The target was a PIN domain-containing protein from Bifidobacterium, possibly a single domain of it. Its site was a largely helical surface of hydrophobic side chains and charged neighbours, and the binder was a nanobody (VHH).

Target sequence: MVKLLFDTNILLDLCNANRAPFHQDSLDLLGRCVRRGDVEMMVCVASLNDVYYVLRRHYGSERQARQYVGKLMELFDVRPLLPRHARRSLASDEPDFEDGLIRAVAEDAGVDVIVSRDGAAFAGSSIPRKTARECLEAML

Starting nanobody, numbered sequentially rather than by an antibody scheme: EVQLVESGGGLVQPGRSLTLSCAASGFTSPILGSGWYRQAPGKQRELVAAIVLGFTSYADSVKGRFTISRDNAKNSIYLQMNSLRPEDTALYYCAAIDRKTRRQYWGQGTQVTVSS

The predicted pose of the binder on its target:
């Protein structure tokens, strides 16, 4: 069982066709993961809030934003964000506090790869970071 | 019993269009994902298009020409194939994944032949 955690921007890429070419990469990865059946796809619960906010503004529709969040919750294992994750993020040197939260959640969940386009965000992490395309090329 | 029944294949000239249909029945839970695959003689089966809860993806060779869609009310999956090329000649299979069991089911296929 391969465990992938998707960061907020990969989820936004998935939900917005205007984010080409990353939109297509994210769709291709999603399809591959579902077809394999041996991939556990995860997201941090905090990412859902951020996705909701961005999509609500993008589509101008409360209903559409909630529909996308609902689809993501059906597809992904939604991982909790707990006070210990915040403490771990404060104690580390990621460029962005949120990236430290995501790393801490990924560590607790035993994640094999963080899926993200931001290489710098996770450069210090023991968990490898790959783009959606890199995950596809690695023959997930 | 789960059944996927494809239709809409046939012989067509290059540059023309076809719509493939897949009628799904017997699923015990909602379909999580579905797709169209194709297999040309002597080649491995390849994914053409997939749709997972409204999220769609396509093989590079068909992007911009083919469109997958789903009608939940009719429990049907469609593949609109435009600007057909001889290289699209293949046996086309519908596949769908049961949400709860995560089992993938296959249709028996419909032939598409693109020739002058």
């Amino acid at each position: 069982m391969v465990k992938l955690l998707f960061d907020t921007n990969i989820l936004l890429d998935l939900c917005n066709a205007n984010r080409a070419p990353f939109h297509q990469d994210s769709l291709d990865l999603l399809g591959r993961c579902v077809r394999r059946g041996d991939v556990e796809m995860m997201v941090c619960v905090a990412s859902l809030n951020d996705v909701y906010y961005v999509l609500r503004r993008h589509y101008g529709s409360e209903r559409q934003a909630r529909q996308y969040v609902g689809k993501l919750m059906e597809l992904f294992d939604v991982r909790p964000l707990l006070p210990r994750h915040a403490r771990r993020s404060l104690a580390s040197d990621e460029p962005d506090f949120e990236d430290g939260l995501i790393r801490a959640v990924a560590e607790d969940a035993g994640v094999d790869v963080i899926v993200s386009r931001d290489g710098a965000a996770f450069a210090g992490s023991s968990i490898p970071r790959k783009t959606a395309r890199e995950c596809l090329e690695a023959m997930l | 019993e789960v059944q996927l029944v494809e239709s809409g294949g046939g012989l067509v000239q290059p540059g023309r269009s076809l719509t493939l249909s897949c009628a799904a029945s017997g699923f015990t839970s909602p379909i999580l994902g579905s797709g169209w695959y194709r297999q040309a003689p002597g080649k491995q089966r390849e994914l053409v298009a997939a749709i997972v809860l409204g999220f769609t993806s396509y093989a590079d060779s068909v992007k911009g020409r083919f469109t997958i869609s789903r009608d939940n009310a009719k429990n049907s999956i469609y593949l609109q194939m435009n600007s057909l090329r001889p290289e699209d000649t293949a046996l086309y299979y519908c596949a769908a994944i049961d949400r709860k069991t995560r089992r993938q089911y296959w249709g028996q296929g419909t032939q598409v032949t693109v020739s002058s």

At the start, the nanobody's CDR2 lay against a patch around target L27, L30 and L75, while CDR1, CDR3 and the framework together covered target V34 and R35. Nothing was measured in the lab: every structure and outcome came from computational prediction.

The first candidate carried F55->M in CDR2. Relative to the running best, then the starting design, it was predicted to disfavor complex formation. Binder F55 had nestled among target L14, C15, L27, L30, Y68, K71 and L75, whereas the methionine variant could not be placed reliably. This mostly hydrophobic pocket probably suited a broad, rigid ring better than a flexible chain.

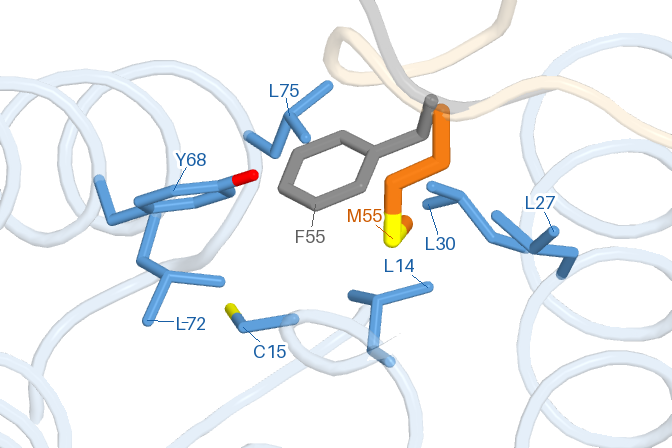
F55->M laid onto the earlier pose, with the old side chain gray, the new one orange and target residues, including L14, L30, Y68 and L75, blue. Throughout, dashed lines are the polar contacts of just the one model drawn; the discussion ignores those that don't recur across predictions.

With G54->S, also in CDR2, the modelled interaction was undermined. Binder G54 had only grazed target K71, and the serine variant had no dependable binding pose. So faint a contact did not explain the loss, though the loop may have needed glycine's backbone freedom.

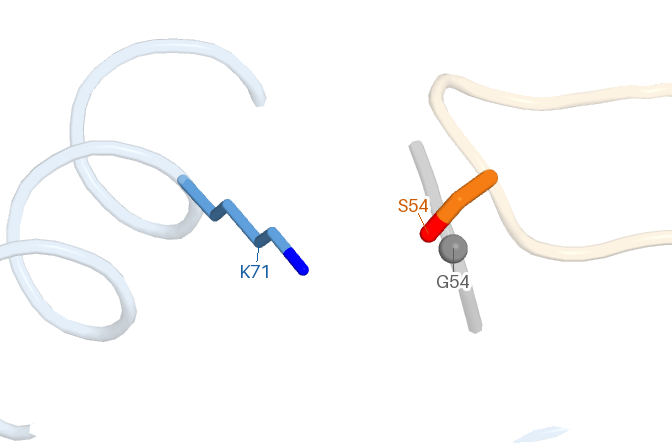
G54->S beside target K71.

The binder bearing S57->D in CDR2 underperformed the running best in the prediction. Serine had rested on target L27 and D28; with aspartate, the arrangement of the complex became uncertain. Repulsion between the new carboxylate and target D28 was a plausible cause.

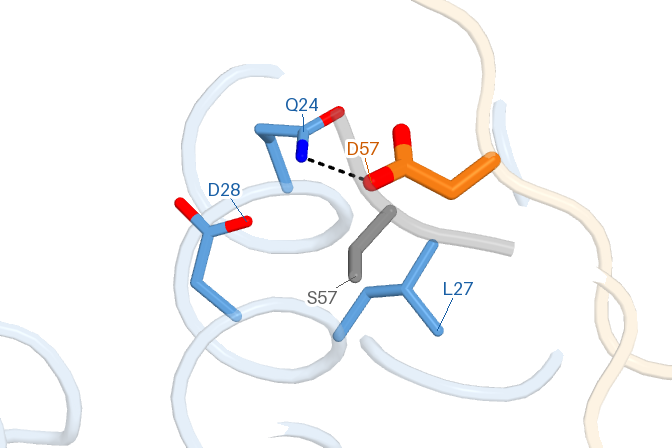
S57->D with target Q24, L27 and D28.

V52->Y in CDR2 was worth a look, because it greatly improved predicted binding. Valine had touched target L30, V34 and L75. Tyrosine lay over target G31 and V34 and hydrogen-bonded to R35, probably exploiting the room that a glycine leaves on a helix surface. Elsewhere, binder R99 traded packing against target E74 for a hydrogen bond to its backbone, and binder K63 lost contact with target Q24. This candidate became the running best.

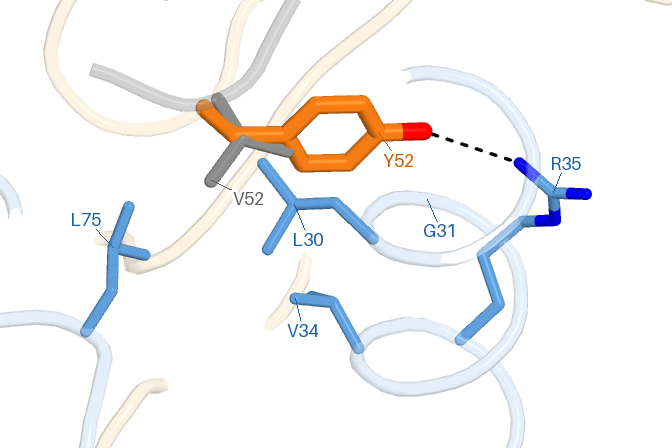
V52->Y among target L30, G31, V34, R35 and L75.

The S57->T variant, modelled in complex with the target, was seemingly a weaker binder. In the running best, S57 hydrogen-bonded to target Q24 and leaned on L27, but threonine merely brushed target Q24 and D28. Together with the aspartate result, this suggested that the position had little tolerance for anything larger than serine, which stayed.

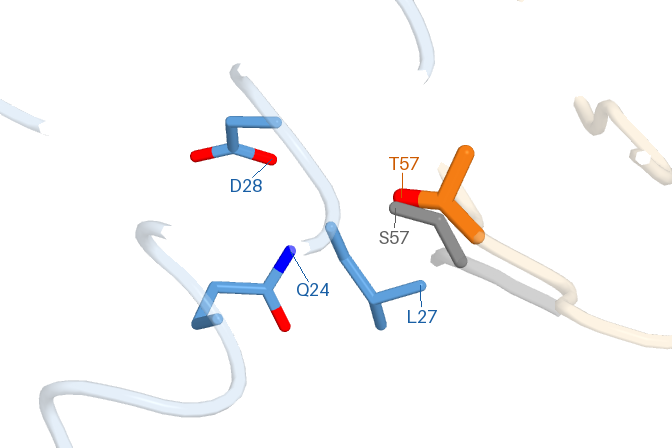
S57->T near target Q24, L27 and D28.

When I97->L was applied in CDR3, contact with the target was expected to weaken sharply. Isoleucine had sat against target V34 and R35, and no trustworthy pose emerged with leucine. Since the two are alike in size and hydrophobicity, the position of the branch likely mattered, either to the fit or to the loop's shape.

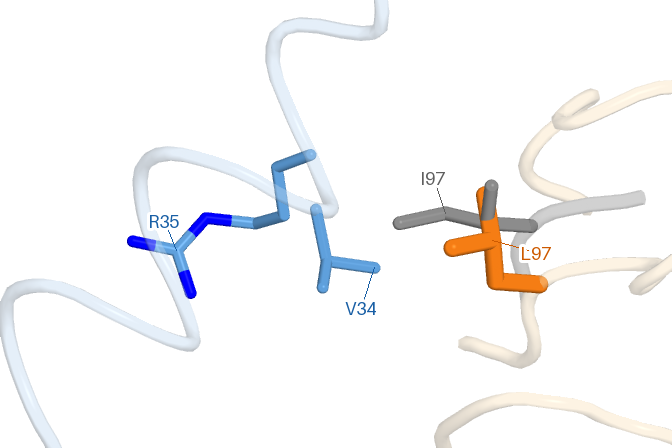
I97->L next to target V34 and R35.

Relative to the running best, Y52->S seemed to strongly disfavor complex formation in the model. Tyrosine had covered target G31 and V34 and bonded to R35; the serine variant found no convincing placement. Serine kept a hydroxyl but presumably lacked the ring's reach and packing surface.

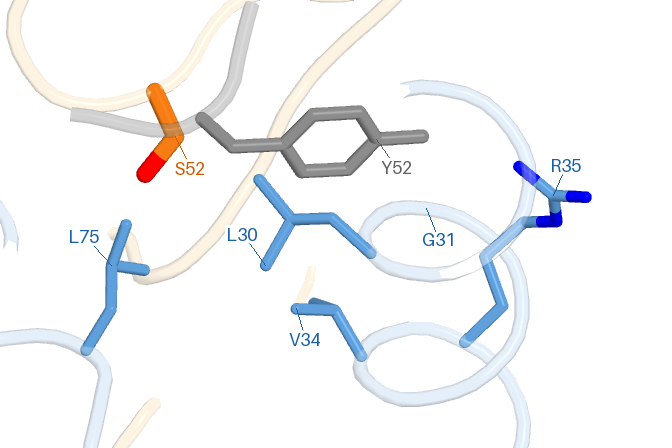
Y52->S superimposed on the earlier pose, with target L30, G31, V34, R35 and L75.

Due to L32->W in CDR1, the predicted interaction was reinforced. Leucine had reached only target V34, while tryptophan kept that contact and extended to target M41 and L75. The larger ring probably buried more hydrophobic surface, outweighing the loss of the hydrogen bond between binder S57 and target Q24. The mutation joined V52->Y in the running best.

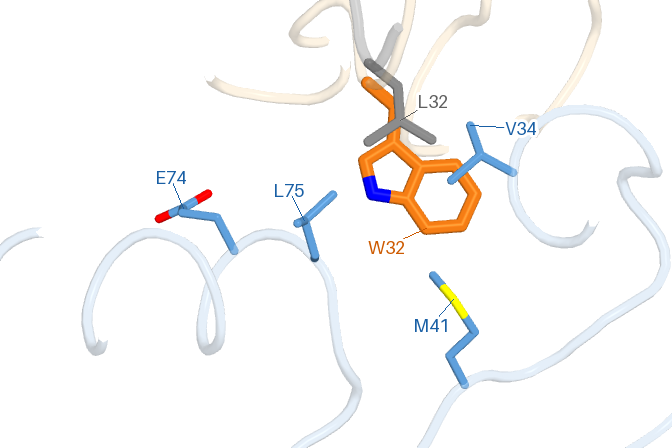
L32->W with target V34, M41, E74 and L75.

The binder bearing Y52->H fell far short of the running best in computed binding. Tyrosine by then lay against target L30, G31 and V34, still bonded to R35, whereas histidine left the pose in doubt. A smaller, more polar ring apparently could not stand in for it.

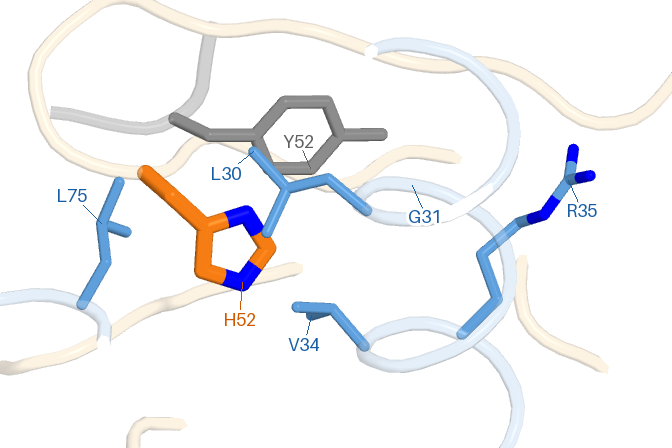
Y52->H facing target L30, G31, V34, R35 and L75.

Y52->T merited a look, because it severely impaired predicted binding. Threonine retained contact with target V34 but lost L30, G31 and the hydrogen bond to R35. A new contact between binder F55 and target L27 did not compensate. The short side chain seemed unable to span the surface that tyrosine covered.

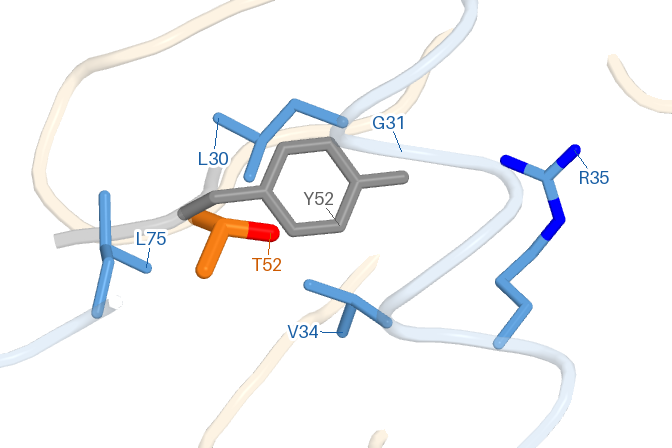
Y52->T alongside target L30, G31, V34, R35 and L75.

The R102->V variant in CDR3, modelled with the target, appeared to be a much weaker binder. In the running best, R102 lay against target G37 and hydrogen-bonded to the backbone of V39. The valine variant could not be positioned with confidence, perhaps because a short, nonpolar side chain was a poor match for exposed backbone.

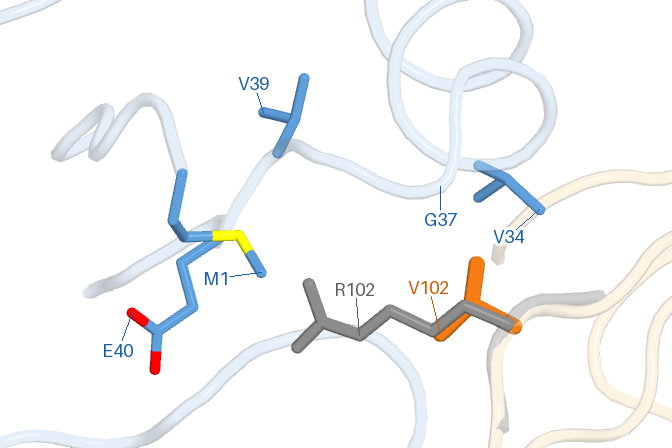
R102->V laid onto the earlier pose, near target M1, V34, G37, V39 and E40.

When L53->A was applied in CDR2, binding was expected to strengthen greatly. Leucine had pressed on target E74 and L75; alanine kept both and also met target K71. Binder W32 meanwhile gained a hydrogen bond to the backbone of target L75, so removing bulk may have let both loops seat more closely. The mutation was carried forward with V52->Y and L32->W.

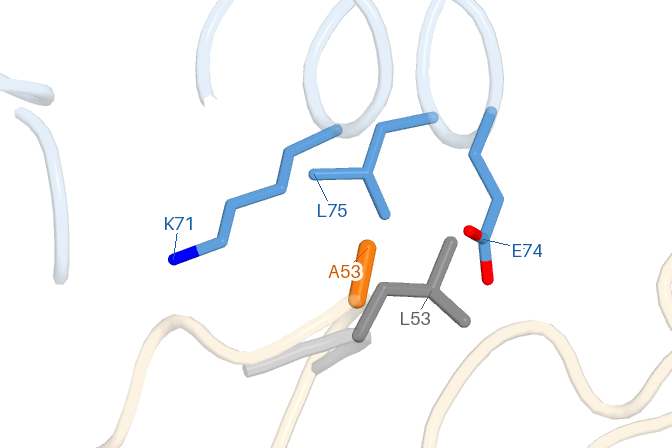
L53->A beside target K71, E74 and L75.

Against this running best, Y52->R was predicted to heavily disfavor complex formation. Tyrosine's contacts with target L30, G31, V34 and R35 gave way to an unreliable pose. Arginine offered length but no aromatic ring, and it probably brought a positive charge too near target R35.

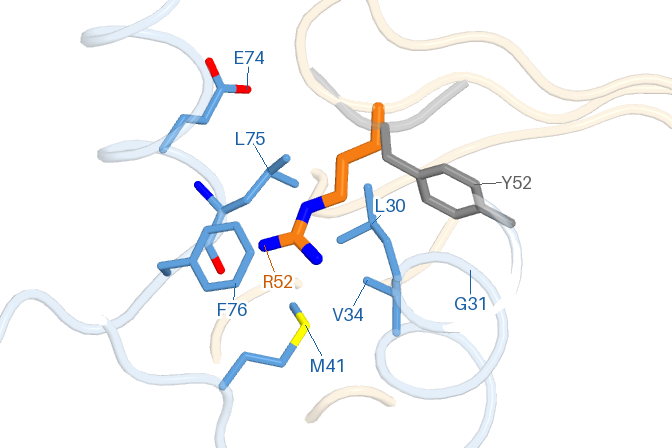
Y52->R overlaid on the earlier pose, with target residues including L30, G31, V34, M41 and L75.

With R102->K, the modelled interaction was essentially undisturbed. Lysine preserved the packing that arginine by then made against target M1 and G37, but dropped the hydrogen bond to the V39 backbone. Given the valine result, length or positive charge seemed to matter more than that bond. The running best kept arginine.

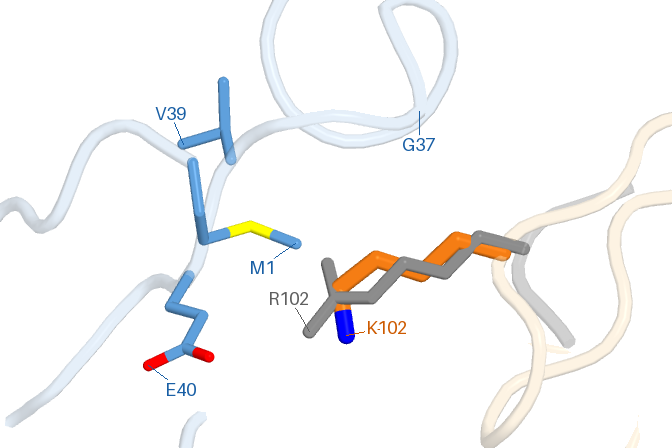
R102->K with target M1, G37, V39 and E40.

The binder bearing R99->N in CDR3 underperformed the running best by a wide predicted margin. Arginine had hydrogen-bonded to the backbone of target E74, a residue that asparagine hardly reached, and binder R102 also lost its contact with target M1. The shorter, neutral side chain was probably less suited to this acidic edge of the site.

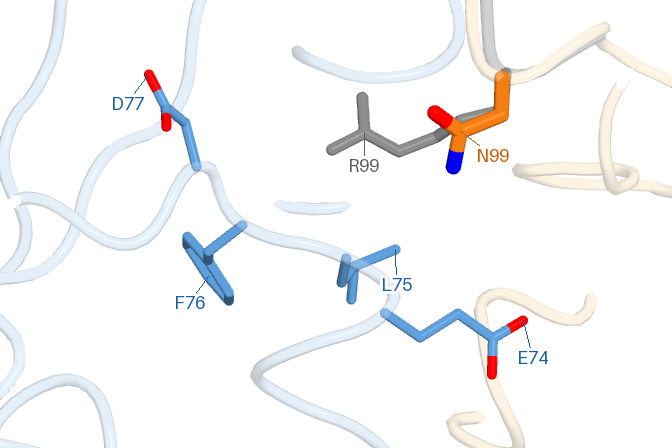
R99->N near target E74, L75, F76 and D77.

The best design overall was L32->W/V52->Y/L53->A. It was predicted to bind far better than the starting nanobody, and its interface was modelled with confidence.

Final sequence: EVQLVESGGGLVQPGRSLTLSCAASGFTSPIWGSGWYRQAPGKQRELVAAIYAGFTSYADSVKGRFTISRDNAKNSIYLQMNSLRPEDTALYYCAAIDRKTRRQYWGQGTQVTVSS

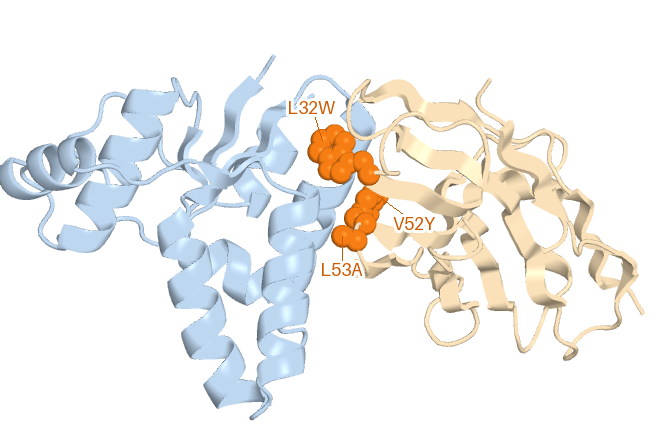
The whole final complex, with the target pale blue, the binder pale orange and the side chains of L32->W/V52->Y/L53->A as orange spheres.

For this target, the predictions favored an aromatic core on the binder: F55 in the pocket around target L14, L30, Y68 and L75, Y52 across target G31 with a hydrogen bond to R35, and W32 over target V34, M41 and L75. They favored small CDR2 neighbours, namely A53, G54 and S57. In CDR3, they preferred isoleucine at 97 against target V34 and R35, arginine at 99 reaching the target E74 backbone, and arginine or lysine at 102 by target M1 and G37.

The binder changes they discouraged were replacing the rings at 52 and 55, placing larger side chains at 53, 54 or 57, putting an acid near target D28, shifting the branch at 97, and exchanging the long basic residues at 99 and 102 for short neutral ones.